A phenylalanine sits among leucines, an isoleucine and a proline on a helical face of 2,4-dihydroxyhept-2-ene-1,7-dioic acid aldolase, a bacterial enzyme. This greasy patch, edged with aspartates, is the target of a 64-residue, two-helix minibinder. All structures and outcomes here are computed predictions, and none comes from an assay.

The target sequence: MKNSNNRYYGLFVKLLTTPAMYLMAKDAGLDFVFYDNEHSVFSKSKLHDLMLFGNNIGLPSFVRVAELNKREIAQMLDSGATGIMVPMIETKEQAEKLVEYSKYLPIGTRGYSSGAHTNYGPSGNHQKNMDEKNKTVVTIAQIESRLGVENAEEILSVKGIDACIVGPVDLSISLGNVGNIMHPNELKAIDHVVEVCKKLNIPFGIIGTNEILNHYREDINYLISANDASVIKDGFKQAVNTYSEIANK

The starting binder: GKEREEFFRETQRRLEKFGRRLMDAIDSDDGLSPEERKEKRKAARELARRFQREFDLYRNAMRS

Folding the sequences together gives this model.
């Protein structure tokens, strides 16, 4: 999930609380699901059960945590999250803390315990598990402010930052173009972040509309815009359209 | 189709491997008392059955 030469197809999960969601996602050809835990409506126990199932059928989960907090990051990773994203990263010091909280020694200082990420048992080789997790865990800096864009190179150069995802709505607010994510100044700012990601050979994504994803189609590694609720509703609409065509012949 | 049947077979293999790995991890944990081991094994079996049921329901719904 860290290869800047690959594209990964994702889905936001906002509604479905059934493990079958992972089966539908993987069967459809999605590469990951994404939980936005900043305004969490899912209990920790529910997320743990969901992510454990996903990992064991081969579909990883990314989580956005509410803030740069050691306990929250550790809990989501121990519950089985493959990717951790922290919002509003603006400084090198914040990026260093993000790595510290997300990675085991020697990269960070994450505390080791058994949990969903180790299938609830001792591995027999703790150092091997720690080394494997440091390689597979995706530590994501979310850049979504003028200051974050200005500091992008020093943020993303921190050893152990694995990826960058832009938040274009919050960036538009920070730049004074509220909600206009296609504003020329917005695109210029995002272009700078793309350039930094290319220099550092790390994957890039944007949490935005299909329009801005298409604008950056040559540069995006994480393709994600749809959520489960809207996809389900659109499926219902498609069934109605089909029935209407039949009924009106 | 053929691709969906391959997905079903691979998913079944993954779920069987998960059940075995979970039991092996519990049985290899020398820090567990006999009572703790018995309770963890029971919980692991229930979890594995729940995951198998989720897959069985999905597979049945998607086969038509």
């Amino acid at each position: 999930m860290k290869n800047s030469n690959n594209r990964y197809y994702g889905l936001f999960v906002k509604l479905l609380t059934t493990p079958a969601m992972y089966l539908m996602a993987k069967d459809a050809g999605l590469d990951f699901v994404f939980y936005d835990n900043e305004h969490s409506v899912f209990s920790k126990s529910k997320l743990h059960d969901l992510m454990l199932f996903g990992n064991n059928i081969g579909l990883p989960s990314f989580v956005r945590v509410a803030e740069l907090n050691k306990r929250e990051i550790a809990q989501m990773l121990d519950s089985g999250a493959t990717g951790i994203m922290v919002p509003m990263i603006e400084t090198k010091e914040q990026a260093e803390k993000l790595v510290e909280y997300s990675k085991y020694l020697p990269i960070g200082t994450r505390g080791y315990s058994s949990g969903a990420h180790t299938n609830y048992g001792p591995s027999g080789n703790h150092q091997k598990n720690m080394d494997e997790k440091n390689k597979t865990v995706v530590t994501i800096a979310q850049i979504e402010s003028r200051l974050g864009v200005e500091n992008a190179e020093e943020i993303l150069s921190v050893k152990g930052i694995d990826a960058c995802i832009v938040g274009p709505v919050d960036l538009s607010i920070s730049l004074g173009n509220v909600g206009n994510i296609m504003h020329p100044n917005e695109l210029k700012a995002i272009d700078h972040v793309v350039e930094v990601c290319k220099k550092l050979n790390i994957p890039f994504g944007i949490i935005g509309t299909n329009e801005i994803l298409n604008h950056y189609r040559e540069d995006i590694n994480y393709l994600i815009s749809a959520n489960d609720a809207s996809v389900i509703k659109d499926g219902f609409k498609q069934a109605v359209n089909t029935y209407s065509e039949i009924a009106n012949k | 189709g053929k691709e969906r049947e391959e997905f079903f077979r691979e998913t079944q293999r993954r779920l069987e491997k998960f059940g075995r790995r979970l039991m092996d991890a519990i049985d290899s944990d020398d820090g567990l008392s006999p009572e703790e081991r018995k309770e963890k094994r029971k919980a692991a079996r229930e979890l594995a059955r729940r995951f198998q049921r989720e897959f069985d329901l999905y597979r049945n719904a998607m086969r038509s």

The binder's first helix lays Phe7 against target Leu23, Lys26 and Asp27, and Phe18 against target Leu52 and Asn56. Its second helix sets Phe51 on that phenylalanine, target Phe53, and brings Phe55 and Tyr58 to target Leu23. Each mutant is made from the best binder so far, called the parent.

What does Thr11Ile + Arg50Trp + Phe55Val do? The modelled interface holds about level, and the parent stays. Ile11 rests on target Leu23, Lys26 and Ile57, where threonine made only glancing contact, and Val55 adds target Phe53. However, Trp50 gives up a salt bridge to target Asp49 for packing there and on Pro19, and binder Phe7 leaves target Leu23, so gains and losses may cancel.

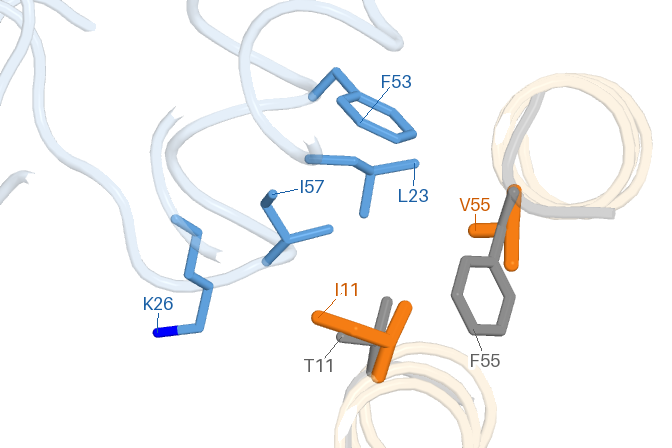
Thr11Ile and Phe55Val near target Leu23, Lys26, Phe53 and Ile57, with old side chains gray, new ones orange and target residues blue. Here and below, any dashes link polar atoms that lie close in one sampled model; the discussion ignores those that don't recur across predictions.

How does Phe51Leu + Phe55Leu + Tyr58His fare? It is predicted to destabilize the complex severely. The original rings cover target Leu52, Phe53, Leu23 and Met24, while none of their replacements can be placed reliably. Losing so much aromatic surface at once is a plausible cause, though no single edit can be blamed.

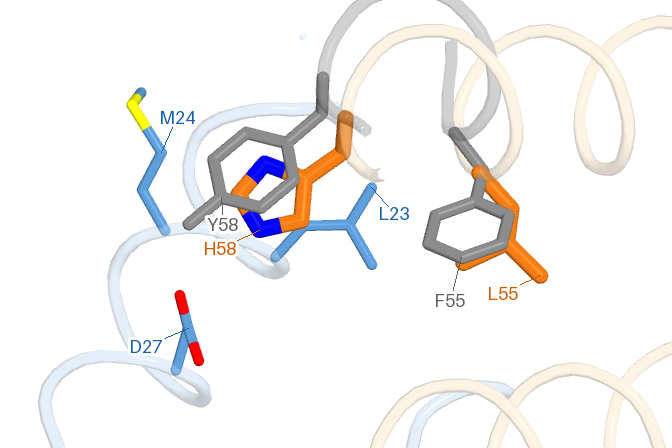
Tyr58His and Phe55Leu beside target Leu23, Met24 and Asp27.

What about Phe51Tyr + Met62Arg? Predicted stability hardly moves, so neither edit is kept. Tyr51 touches target Leu52 and Phe53 just as phenylalanine does. Arg62 forms a salt bridge with target Asp27 where methionine had no lasting contact, without an evident net benefit.

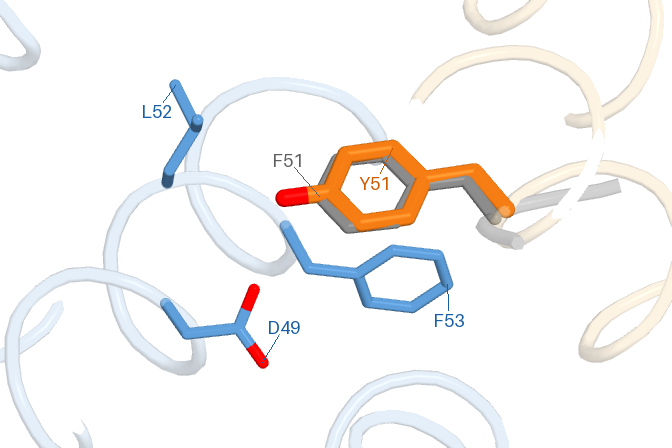
Phe51Tyr with target Asp49, Leu52 and Phe53.

Does Gly1Ser + Arg50Trp make a difference? Very little in the model, and the parent stands. Binder position 1 has no regular partner with either residue. Trp50 exchanges the salt bridge to target Asp49 for contact with Pro19, apparently an even trade between charge pairing and nonpolar packing.

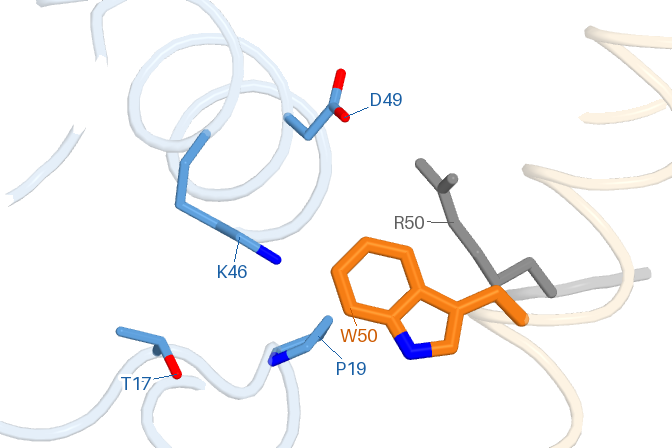
Arg50Trp among target Thr17, Pro19, Lys46 and Asp49.

What follows from Phe18Ile + Ser28Met + Phe51Val? The modelled interface deteriorates. Ile18 and Val51 both lose target Leu52, Met28 finds no stable partner, and binder Glu54 drops its hydrogen bond to target Thr18. Binder Arg14 gains hydrogen bonds to the target backbone, but these seem not to compensate for the missing rings.

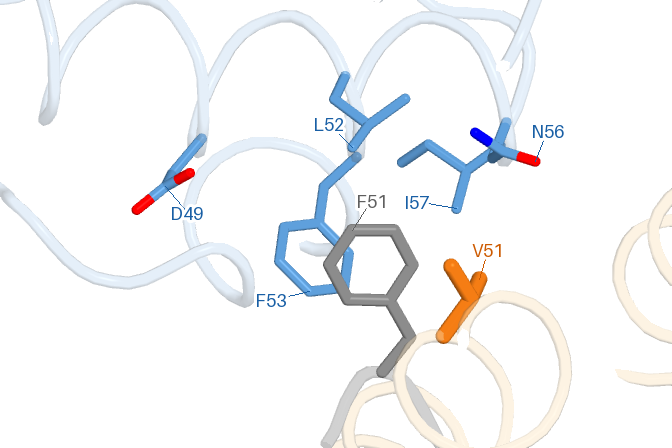
Phe51Val near target Leu52, Phe53 and Asn56.

And Leu47Met + Glu54Leu? The complex is predicted to be about as stable as before, leaving the parent in place. Met47 settles against target Leu52, which leucine only grazed. Leu54 keeps target Pro19 but loses Phe53 and the hydrogen bond to Thr18, suggesting that the glutamate's contacts are dispensable or can be offset.

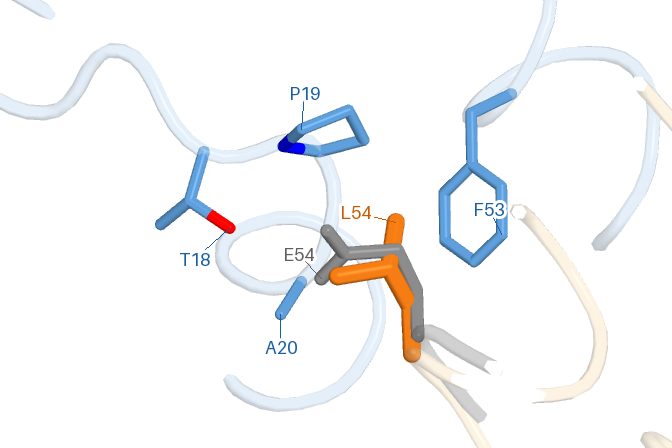
Glu54Leu beside target Thr18, Pro19, Ala20 and Phe53.

Where does Phe7Gln + Phe55Val + Tyr58Asn lead? This mutant is predicted to destabilize the complex. Gln7 merely brushes target Asp27, and Asn58 keeps target Leu23 while losing Met24 and the hydrogen bond to Asp27. Val55, again reaching target Phe53, was tolerated earlier, so suspicion falls on the rings removed at binder positions 7 and 58.

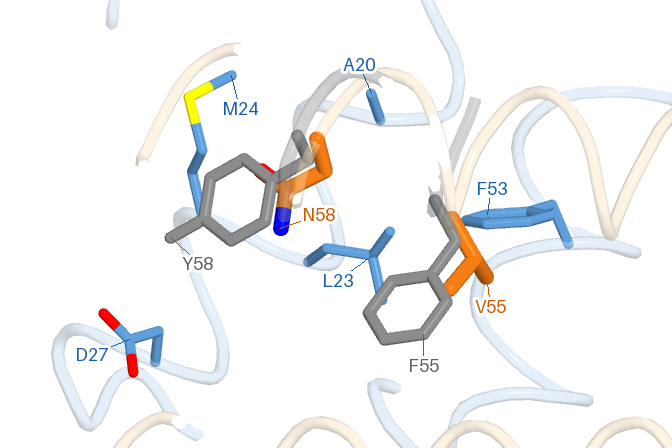
Tyr58Asn and Phe55Val with target Leu23, Met24, Asp27 and Phe53.

How does the model respond to Arg14Ile + Glu54Asp + Tyr58Trp? Its interface deteriorates. Ile14 adds target Asn56 and Trp58 adds target Ala20, but the tyrosine's hydrogen bond to Asp27 disappears. The shorter Asp54 still bonds to target Thr18 while withdrawing from Pro19 and Phe53. Either loss could matter, as could removing the arginine.

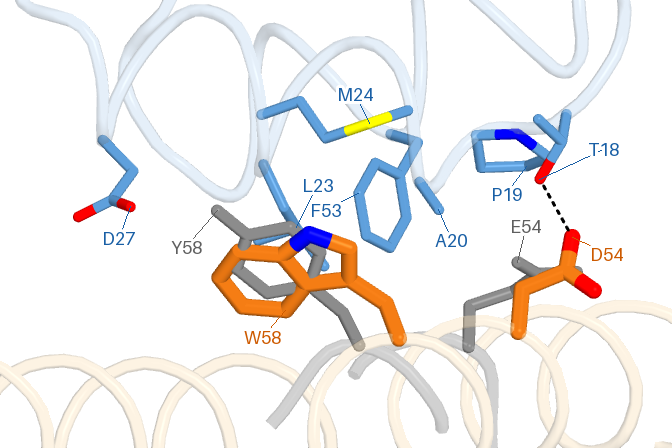
Tyr58Trp and Glu54Asp near target Thr18, Pro19, Ala20, Leu23 and Asp27.

What happens with Arg50Trp + Phe51Tyr? The pair is predicted to stabilize the complex, and this mutant becomes the parent. Trp50 again trades its salt bridge for target Pro19. Tyr51 now leaves target Leu52, lies against Pro19 and Phe53, and hydrogen-bonds to the backbone of Asp49 and Phe53. Elsewhere, binder Arg14 bonds to the backbone of target Ile57, while binder Leu15 and Leu22 meet target Phe53 and Tyr120, respectively.

Neither edit helped in its earlier company, so they may cooperate. Aromatic rings sit well on proline, and perhaps the tryptophan helps the tyrosine settle where its hydroxyl finds partners.

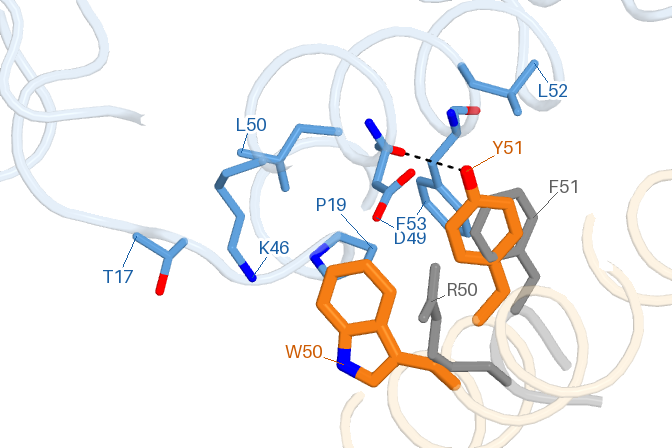
Phe51Tyr and Arg50Trp with target Pro19, Asp49, Leu52 and Phe53.

What comes of Thr11Ile + Glu54Ser + Met62Arg? The modelled interface improves, and all three edits pass into the new parent. Ile11 extends from target Leu23 to Ile57, and Arg62 pairs with target Asp27. Ser54 stays on target Pro19 without the hydrogen bond to Thr18, and binder Phe7 leaves target Leu23. Added nonpolar contact and complementary charge may both help, but Ile11 and Arg62 each appeared in a neutral mutant, so the credit belongs to the combination.

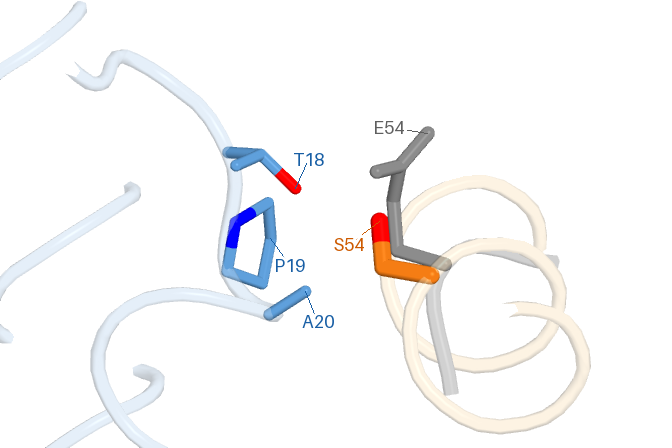
Glu54Ser next to target Thr18, Pro19 and Ala20.

How does Phe18Trp + Tyr51His compare? It is predicted to destabilize the complex. Trp18 touches the same target residues as phenylalanine, Leu52 and Asn56. His51 picks up target Leu52 and keeps the backbone hydrogen bond to Asp49, but loses the one to Phe53. The shorter ring may be responsible, although the added bulk at binder position 18 cannot be excluded.

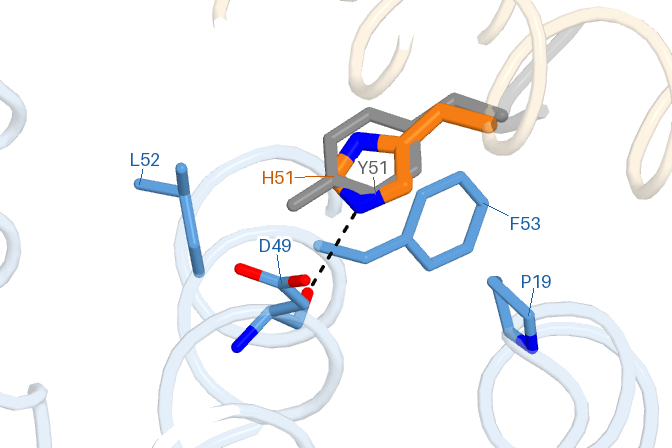
Tyr51His among target Pro19, Asp49, Leu52 and Phe53.

Does Arg49Ala + Phe55Val + Ser64Gln shift anything? The modelled interface is about as good as the parent's, and the parent is retained. Binder positions 49 and 64 make no persistent contact before or after. Val55 holds target Leu23 and adds Phe53, so a smaller nonpolar residue seems sufficient here.

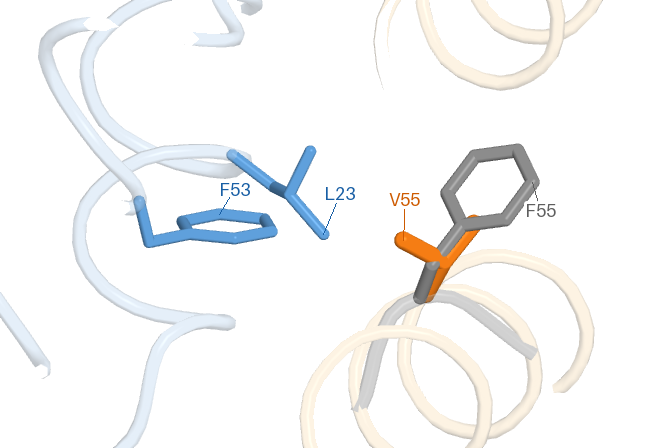
Phe55Val with target Leu23 and Phe53.

What is the effect of Arg4Leu + Phe55Val? Predicted stability is essentially unchanged, and the edits are set aside. Val55 behaves as before, while Leu4 gives up the salt bridge to target Asp27. Binder Tyr58 and Arg62 still engage that aspartate, which may make Arg4 redundant.

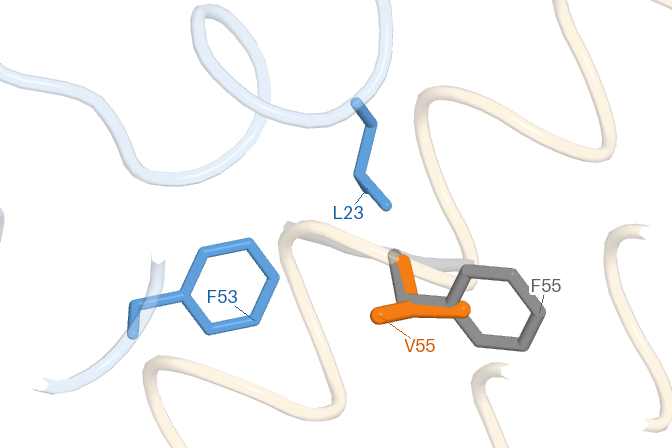
Phe55Val beside target Leu23 and Phe53.

How about Lys2Ala + Glu5Leu? The modelled interface neither improves nor deteriorates appreciably, so the parent remains. Neither position holds on to the target with the old or new side chain. Binder Arg21 slips off target Asn119, at no evident cost.

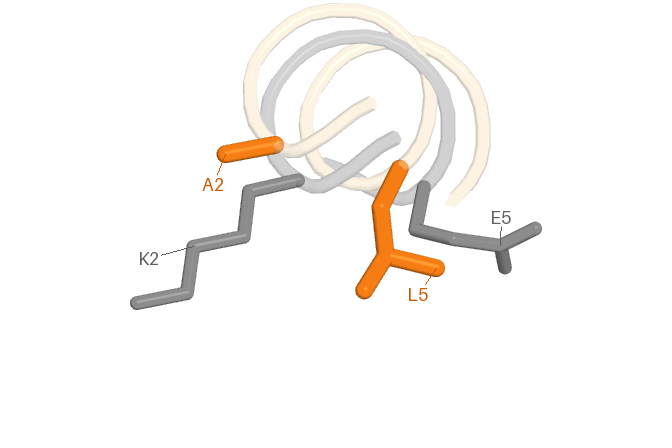
Lys2Ala and Glu5Leu, with no target residue near enough to draw.

What does Arg21His + Tyr51Val bring? The modelled interface deteriorates sharply. His21 loses target Gly121 but gains a hydrogen bond to the backbone of Asn119. Val51 still touches target Pro19 and Phe53, yet has no hydroxyl to bond with the backbone. The edits are not tested apart, but every mutant with leucine, valine or histidine at binder position 51 fares worse, which points to the lost tyrosine.

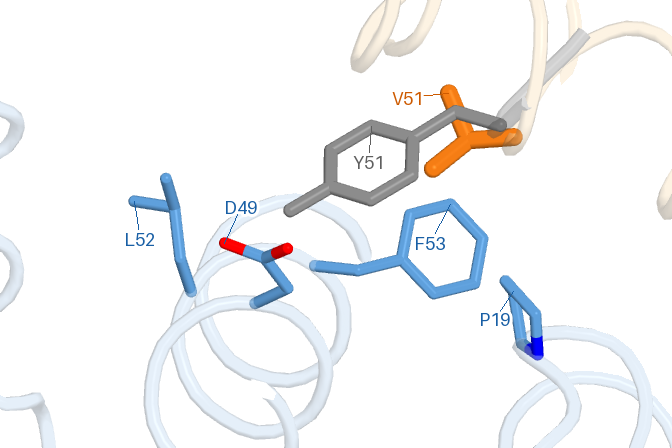
Tyr51Val near target Pro19, Asp49, Leu52 and Phe53.

The best design overall carries Thr11Ile + Arg50Trp + Phe51Tyr + Glu54Ser + Met62Arg. Together these edits are predicted to stabilize the complex relative to the start, with moderate confidence in the modelled interface.

Its sequence: GKEREEFFREIQRRLEKFGRRLMDAIDSDDGLSPEERKEKRKAARELARWYQRSFDLYRNARRS

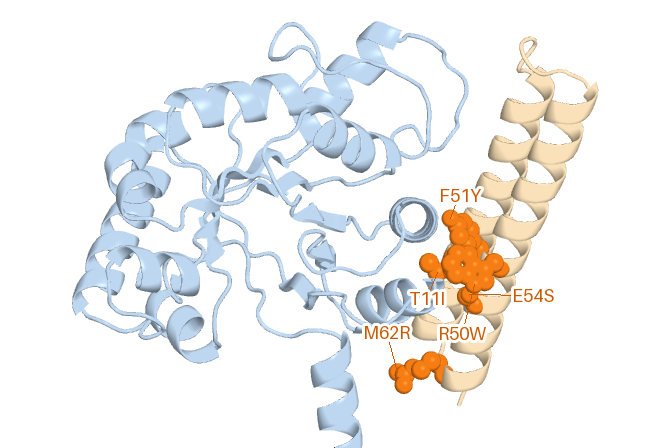
The whole final complex, with the target pale blue, the binder pale orange and side chains that differ from the start as orange spheres.

For this target, the predictions favor a binder with an aromatic core. Binder position 51 appears the most demanding, best filled by a tyrosine that covers target Pro19 and Phe53 and bonds to the nearby backbone, with tryptophan beside it at position 50. Binder Tyr58 similarly combines packing on target Leu23 and Met24 with a hydrogen bond to Asp27. On the first helix, the favored designs keep Phe7 and Phe18.

Around that core, the predictions favor a set of three: nonpolar Ile11 between target Leu23 and Ile57, small Ser54 by target Pro19, and positive Arg62 facing target Asp27. Binder position 55 accepts valine as well as phenylalanine, and the tested positions at the chain's tips seem indifferent. The changes to avoid, though each is seen only alongside other edits, are a smaller side chain at position 51, replacing Tyr58, and stripping several rings at once.